Side-chain replacements in a minibinder against a Bacillaceae rubrerythrin-domain protein

The surface covered by the binder was a helical face of a rubrerythrin diiron-binding domain-containing protein from Bacillaceae. Leucines and a phenylalanine formed a hydrophobic strip along it, bordered by glutamines, small hydroxyl-bearing residues and charges of both signs.

Target sequence: MFKKRAAPSFSGPPPTPSAGPVTRGASSPTVSKEQRAELQQFLRLAYQSVLEYEQLRSQAPTQHLASLIDATIEEEKSHYQTLLHAYKQLSGKDPTITEPTLPRNDYIPALKAAFEKEQAAAYSFEQAARFTTHPALKEVYASLARDEQRHALWLLSFLTIYSTGRISH

Starting binder, 84 residues: GSDEDEAELARELKLAQEIEGLFQKALRYLGAQLRRARADNRAAGGDEATQAEIRRIRRDLATTRVLQRIYRAKIREVRERMAQ

Co-folded model of the target and the binder:
């Protein structure tokens, strides 16, 4: 059994909301219970992805690969923050997260697992964007789907660089 | 020795084939994205936003195919060495 805790921030405080007045009564549609659960699931997966990429970065065999993984980590942290903000703004609640247990893999199996997760995430975000009726969530999910697919391609590049050793050959 | 060399080549081939399979997954996903983006572009009358999305997906496809060719060449090289 794992302790649940308040979802952490990976960066400094989020930016303040727009200074515009808050309109009451005719507010935006609230998220359904199903939409909130979906956001929670994506938030948890994004949090786990940050931790998994940090572990992968520590295993990188070259500084070049480490710096490329650093760029991926920054984007995954941004995804987490985006999902965290969406959850809070749309549900009015602070989410909780179960601390994940990270599998230990050698570098290549870890890269392959990361690719599978990114490709699955790209598909999941695309499906969520397609079927959500909430306009702000639709834009969030569409943007994240594009980013996760780009990360999947980056991981294929990392696998190529490592496995061939002579990619410029 | 030569038994160790042959075992190493077999492991190298298996890994290259597994990675080639990952390229196939990426290409299938991008192909589906491209079909959807083209349908969106037609529905929108060819507007710039949907054109930009098509260009993005085409770049990703091209990059994926370039990397796939590198791996296909590697697989051919390993198979050739194993056949000797």
């Amino acid at each position: 059994m794992f302790k649940k805790r308040a979802a952490p921030s990976f960066s400094g405080p989020p930016p303040t909301p727009s200074a515009g007045p808050v309109t009451r009564g005719a507010s935006s549609p609230t998220v359904s219970k199903e939409q909130r659960a979906e956001l929670q699931q994506f938030l948890r997966l994004a949090y786990q992805s940050v931790l998994e990429y940090e572990q992968l970065r520590s295993q990188a065999p070259t500084q070049h690969l480490a710096s490329l993984i650093d760029a991926t980590i920054e984007e995954e942290k941004s995804h987490y923050q985006t999902l965290l903000h969406a959850y809070k703004q749309l549900s009015g609640k602070d989410p909780t997260i179960t601390e994940p247990t990270l599998p230990r893999n050698d570098y290549i199996p870890a890269l392959k697992a990361a690719f599978e997760k990114e490709q699955a995430a790209a598909y999941s975000f695309e499906q969520a964007a397609r079927f959500t009726t909430h306009p702000a969530l639709k834009e969030v999910y569409a943007s994240l789907a594009r980013d996760e697919q780009r990360h999947a391609l980056w991981l294929l590049s990392f696998l190529t660089i490592y496995s061939t050793g002579r990619i410029s050959h | 020795g030569s038994d160790e060399d042959e075992a190493e080549l077999a492991r190298e081939l298996k890994l290259a084939q597994e990675i080639e399979g990952l390229f196939q997954k990426a290409l299938r996903y991008l192909g589906a994205q491209l079909r959807r983006a083209r349908a969106d572009n037609r529905a929108a009358g060819g507007d710039e936003a949907t054109q930009a999305e098509i260009r993005r997906i085409r770049r990703d496809l091209a990059t994926t195919r370039v990397l796939q060719r590198i791996y296909r060449a590697k697989i051919r090289e390993v198979r050739e060495r194993m056949a000797q």

The binder laid two helices on this face. From helix 1, Ile19, Leu22, Phe23 and Ala26 covered the target's Phe115, Leu156 and Leu159, while Tyr29 lay among its Gln119, Ala122, Tyr123 and Gln149. Helix 2 ran alongside, over the target's Leu153, Ser157 and Thr160. All structures and all effects on binding were computed rather than measured. Each candidate was made from the running best, initially the starting binder, and compared with it.

The first candidate carried I19Q, at a helix 1 isoleucine that rested on the target's Leu159. The replacement was predicted to impair binding severely. No reliable placement of the binder emerged, so the glutamine's contacts were unknown. A polar amide was probably a poor substitute in a spot where the side chain had to fit closely against a leucine.

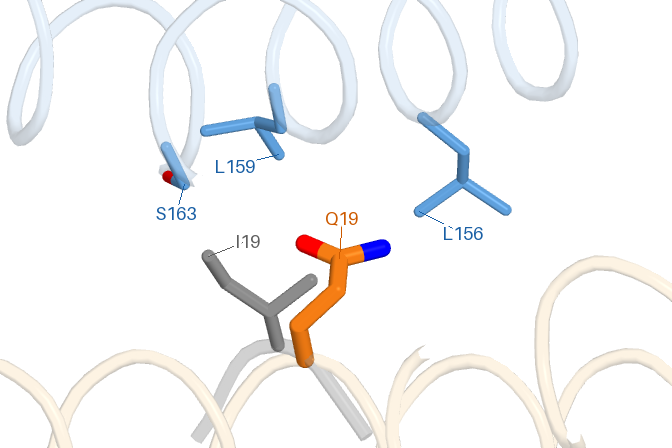
I19Q laid onto the earlier design's pose, with the old side chain in gray, the new one in orange, and target Leu156, Leu159 and Ser163 in blue. The close-ups each come from a single predicted structure, whose polar contacts are dashed; the text counts only contacts that most of the models share.

Further along helix 1, Q33S shortened a glutamine that only grazed the target's Glu126 and Gln149. This was computed to be favorable, and the candidate became the running best. Ser33 formed a hydrogen bond to Glu126, and the binder's Glu53 came to lie against target Arg146. Exchanging a glancing contact with Glu126 for a steady one may have accounted for the gain.

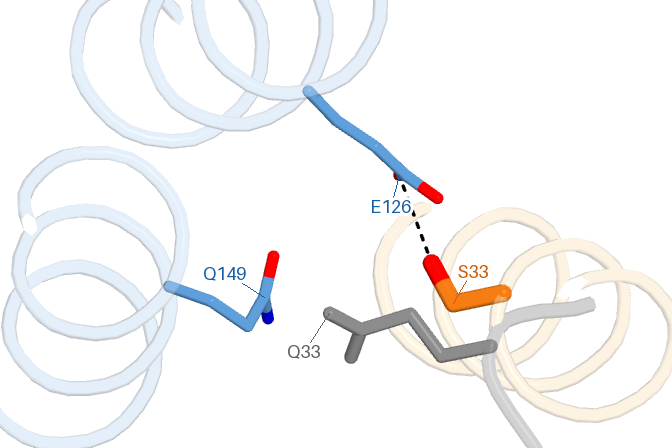
Q33S, shown with target Glu126 and Gln149.

R56E reversed the charge of a helix 2 arginine that lay against the target's Arg146, positive beside positive. Predicted binding was essentially unchanged, and the arginine stayed. Glu56 did form a salt bridge with Arg146, but the binder's Leu15 lost touch with target Ile108, and its Glu53 with Arg146. Those losses may have offset the better charge pairing.

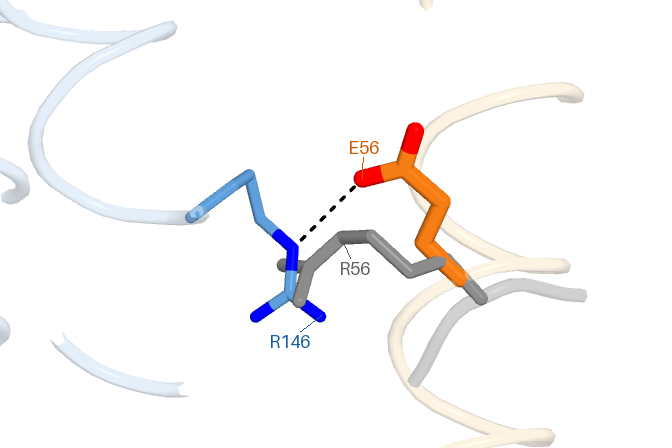
R56E, shown with target Arg146.

K74R altered a helix 2 lysine that, in the running best, touched the target's Ser163 and Ile167. The candidate was level by the score and was set aside. Arginine kept the Ile167 contact and met Thr164 in place of Ser163, apparently an even trade between two long, positive side chains.

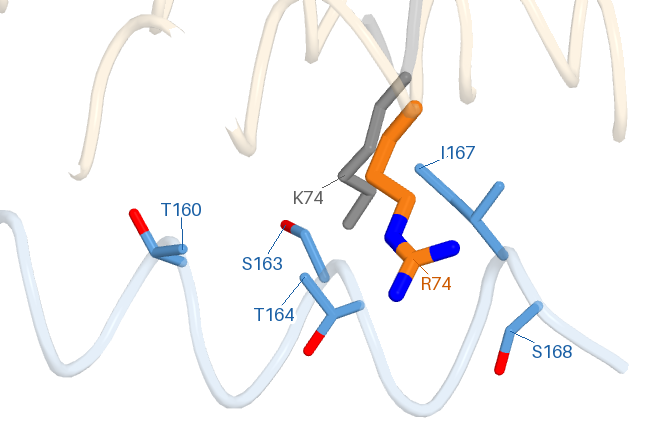
K74R among target Thr160, Ser163, Thr164, Ile167 and Ser168.

The next candidate combined I19Y and R36E in helix 1. Ile19 sat on the target's Leu159, while Arg36 made a salt bridge with target Glu126 and lay against the like-charged Arg130. The pair was computed to be strongly unfavorable and was dropped. The binder could not be placed with confidence, and the two effects could not be separated. Given the result of I19Q, losing the compact isoleucine was a plausible cause, though Glu36 would also have put a negative charge near Glu126.

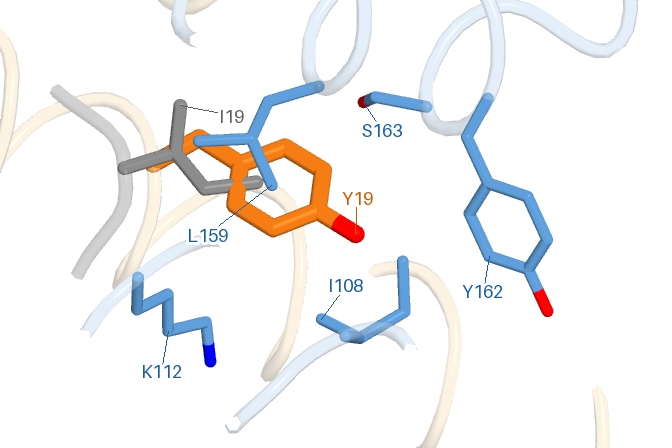
I19Y, shown with target Ile108, Lys112, Leu159, Tyr162 and Ser163.

E8D and D40T changed acidic residues toward opposite ends of helix 1, which formed salt bridges with the target's Arg166 and Arg130, respectively. Together they were computed to be neutral, and neither was kept. Neither Asp8 nor Thr40 held a lasting contact with the target. The two bridges were probably worth little, as is common at the rim of an interface, where water competes for charged groups.

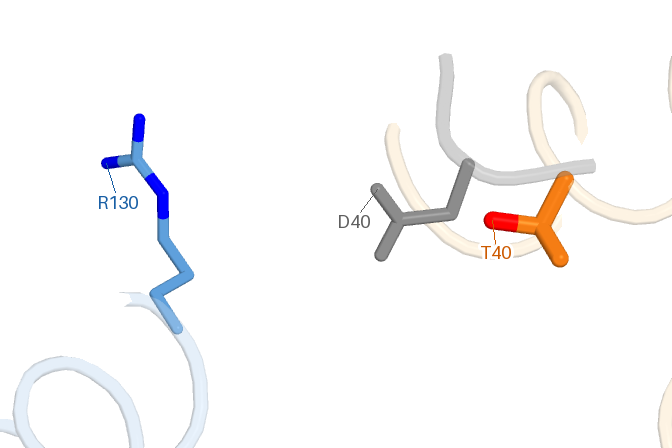
D40T, shown with target Arg130.

D40E lengthened the same aspartate, the partner of target Arg130, by one methylene. The candidate was neither superior nor inferior by the score, so Asp40 remained. Despite keeping the charge, glutamate made no persistent contact, which again suggested that this bridge was dispensable.

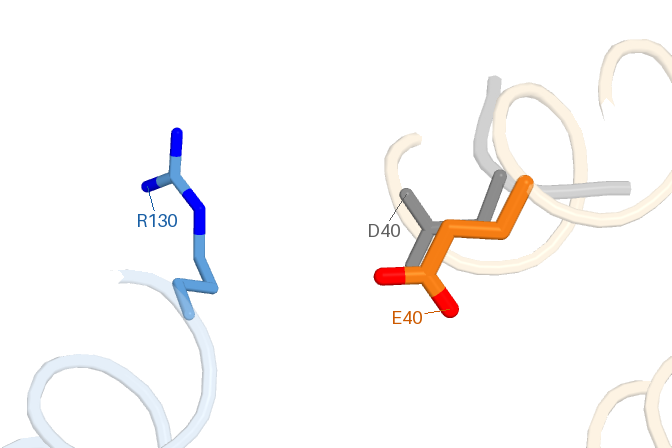
D40E, shown with target Arg130.

Two helix 1 leucines were changed together in L15F and L30V. Leu15 had touched the target's Ile108, and Leu30 its Gln149. This candidate was far inferior by the score and was discarded. Both new residues kept those partners, and the binder's Ile19 even gained a contact with target Lys112, so the contacts did not explain the drop. The bulk of phenylalanine or the weaker helix-forming tendency of valine could have been responsible.

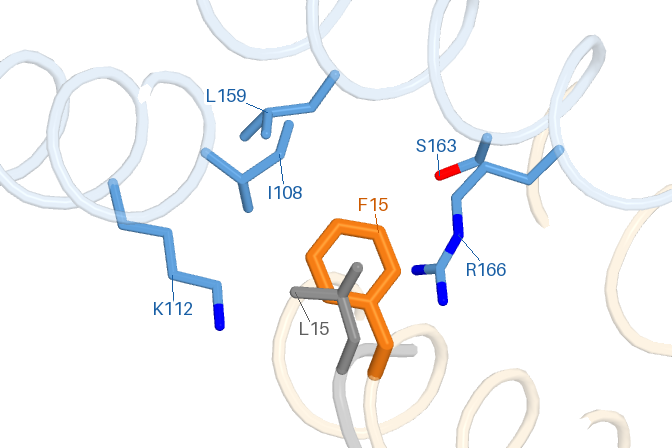
L15F, shown with target Ile108, Lys112, Leu159, Ser163 and Arg166.

E77L put a hydrophobic side chain in place of a helix 2 glutamate that just brushed the target's Ile167. It was predicted to leave binding much as it was, and was not adopted. Leucine found no stable partner, and the contact between binder Glu53 and target Arg146 lapsed. The position seemed too far from the target for a leucine to bury useful surface.

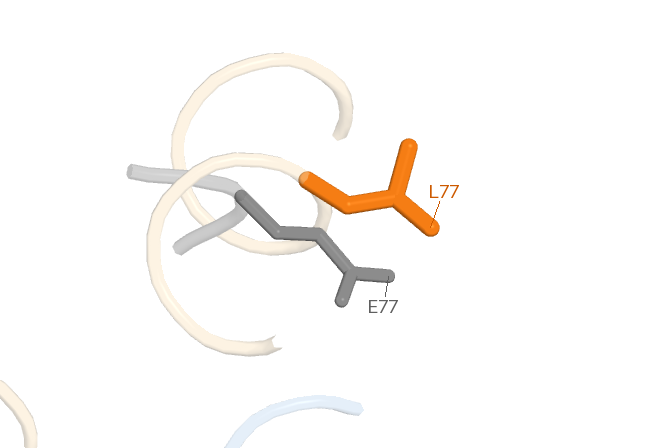
E77L, with the old binder laid onto the new pose and no target residue close enough to draw.

L15K placed a charge where the binder's leucine met target Ile108. The computed effect was negligible, and the running best stood. Lys15 had no steady hold on the target, implying that the Ile108 contact mattered little. Simple loss of Leu15 was therefore an unlikely explanation for the result of L15F with L30V, although an ill-fitting phenylalanine remained possible.

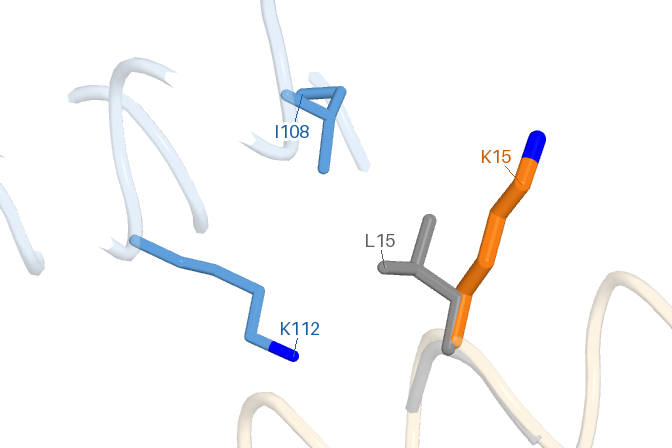
L15K, shown with target Ile108 and Lys112.

A43E in helix 1 and A83R in helix 2 replaced two alanines that had no regular contact with the target. By the score, the candidate roughly matched the running best, and it went no further. Neither charged side chain engaged the target, presumably because both lay outside the interface. The binder's Glu53 again left target Arg146 at no evident cost.

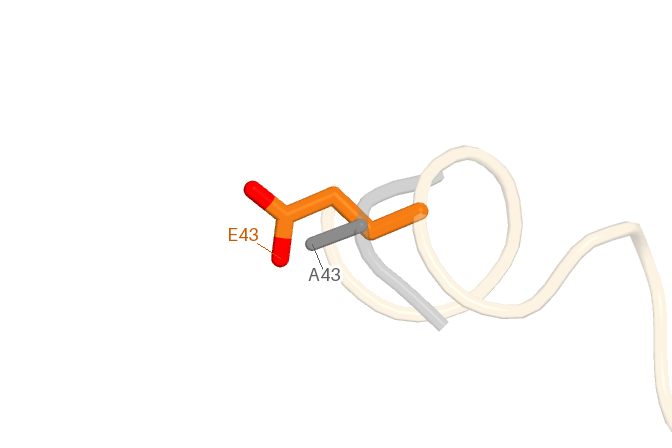
A43E, with no target residue near enough to be drawn.

F23I and A26N changed neighboring turns in the middle of helix 1, where Phe23 lay on the target's Leu156 and Ala26 on its Phe115. The pair was predicted to improve binding and joined Q33S in the running best. Ile23 still covered Leu156, while Asn26 touched both Phe115 and Leu156 and formed a hydrogen bond to target Gln119. Elsewhere, binder Glu12 gained a salt bridge with target Arg166, and binder Thr63 reached target Leu153. Two hydrogen bonds were lost, from binder Tyr29 to the backbone of target Ala122 and from binder Ser33 to target Glu126. Asparagine plausibly filled space that alanine had left open while finding a partner for its amide, and the smaller isoleucine may have eased the fit. Neither replacement was tried alone, so the credit belonged to the pair.

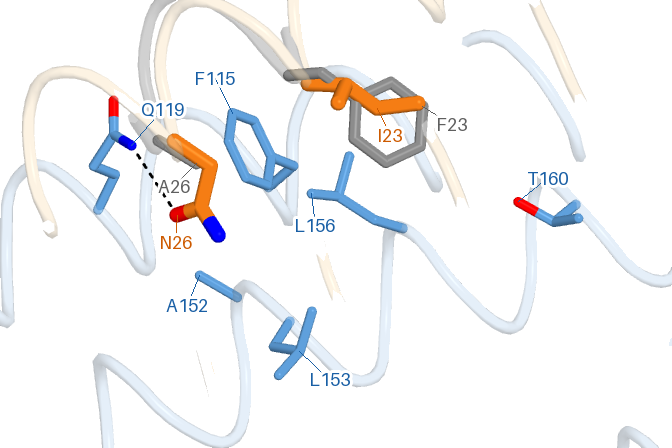
F23I and A26N, shown with target Phe115, Gln119, Ala152, Leu153, Leu156 and Thr160.

Y71S removed an aromatic ring from helix 2. Tyr71 had leaned on the target's Thr160 and Ser163, with hydrogen bonds to Ser163 and to the backbone of Leu159 and Thr160. The candidate was superior by the score and became the running best. Ser71 itself scarcely reached Thr160, and the bridge from binder Glu12 to target Arg166 disappeared. Helix 1, however, gained contacts, with Leu15 meeting target Tyr162, Ile19 target Thr160, and Leu22 target Glu116. The likeliest reading was that the tyrosine, for all its hydrogen bonds, had acted as a wedge, and that a small residue let the neighboring helix settle onto the target.

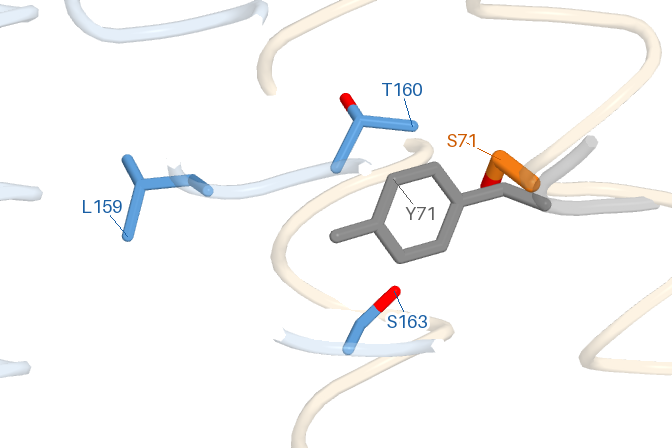
Y71S, shown with target Leu159, Thr160 and Ser163.

D40Q substituted a neutral amide for the binder aspartate that still paired with target Arg130. Predicted binding hardly moved, and the replacement was not carried forward. Like threonine and glutamate before it, glutamine gave up the contact without apparent penalty, consistent with a weak, peripheral bridge.

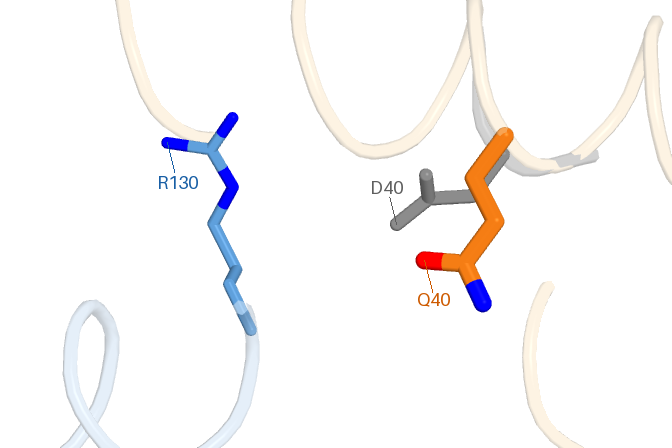
D40Q, shown with target Arg130.

I70V trimmed one carbon from a helix 2 isoleucine resting on the target's Thr160. This was computed to be about neutral, and Ile70 was retained. Valine reached the same threonine, so the extra carbon appeared to add little.

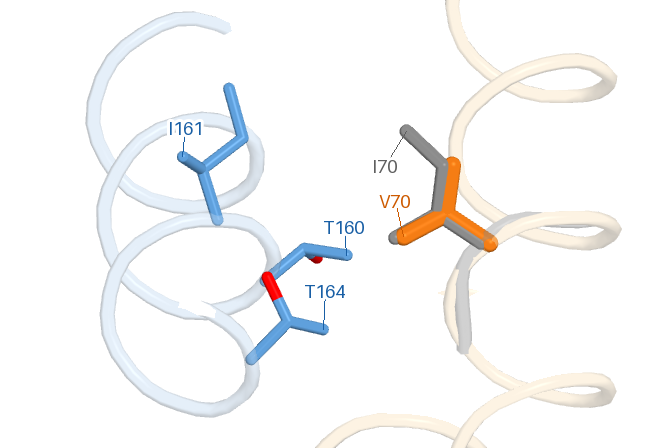
I70V, shown with target Thr160, Ile161 and Thr164.

S33K and K74H were then made together. In the running best, Ser33 had regained its hydrogen bond to the target's Glu126, and Lys74 touched target Thr164. The candidate was comparable by the score and was not kept. Lys33 lay against Glu126, while His74 touched Ser163 and Thr164 and formed a hydrogen bond to the Ser163 backbone. Meanwhile, target Gln149 lost a hydrogen bond from binder Asn26 and its contact with binder Leu30, and the like charges of binder Arg36 and target Arg130 were no longer close. Gains and losses may have balanced, or each may have been small.

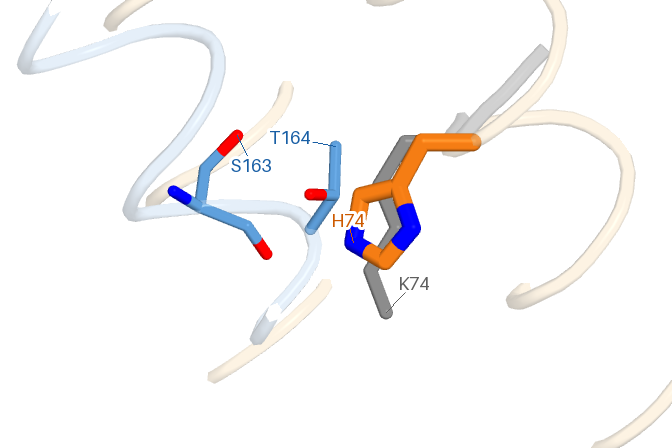
K74H, shown with target Ser163 and Thr164.

S33K was also tried alone, replacing the serine that bonded to target Glu126. It was predicted to preserve binding without improving it, and Ser33 stayed. Lysine again rested against Glu126 with no salt bridge. Since serine and lysine fared alike, steady contact with this glutamate seemed to matter more than the type of contact. The result also implied that K74H had made little net difference in the pair.

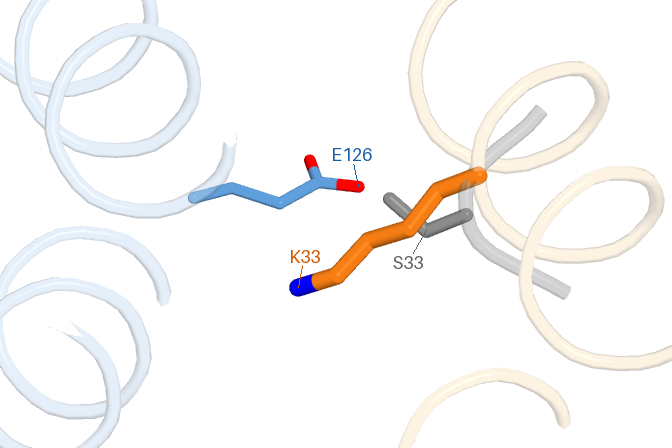
S33K, shown with target Glu126.

The best design overall carried Q33S, F23I, A26N and Y71S. It was far superior to the starting binder by the score, and its interface was predicted with confidence.

Final binder sequence: GSDEDEAELARELKLAQEIEGLIQKNLRYLGASLRRARADNRAAGGDEATQAEIRRIRRDLATTRVLQRISRAKIREVRERMAQ

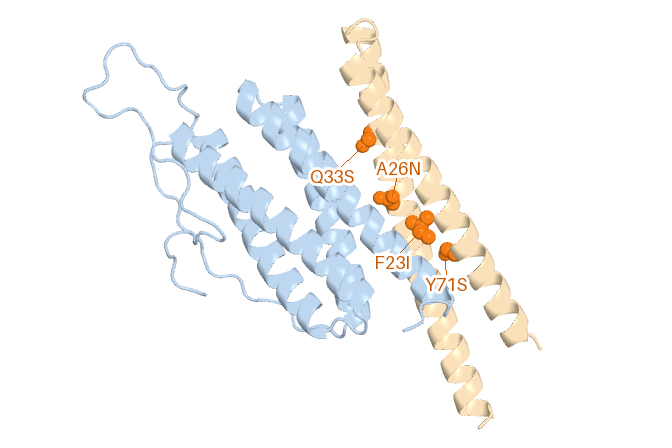
The whole final complex, with the target in pale blue, the binder in pale orange, and the side chains that differ from the start as orange spheres.

Taken together, the predictions favored a binder whose first helix sat closely on the target's hydrophobic strip. Aliphatic side chains at binder positions 19, 22 and 23 covered target Leu159, Phe115 and Leu156. A small amide at 26, introduced along with isoleucine at 23, packed on the strip and bonded to the flanking target Gln119 and Gln149. Binder position 33 was suited by a residue in steady contact with target Glu126, whether serine or lysine. On helix 2, a small serine was preferred to tyrosine at 71, and either isoleucine or valine served at 70. The binder's Leu22, Tyr29 and Leu67 packed broadly, and its Glu18 and Lys25 paired with target Lys112 and Glu116, but these five were never varied, so their importance was inferred from the modelled structure alone.

The predictions argued most strongly against glutamine at binder position 19, tyrosine there combined with glutamate at 36, and phenylalanine at 15 combined with valine at 30. They offered little reward for adjusting charge or side-chain length at peripheral positions such as 8, 40, 43, 56, 74, 77 and 83. On this surface, predicted binding appeared to depend more on how well the central side chains fitted than on the salt bridges around the rim.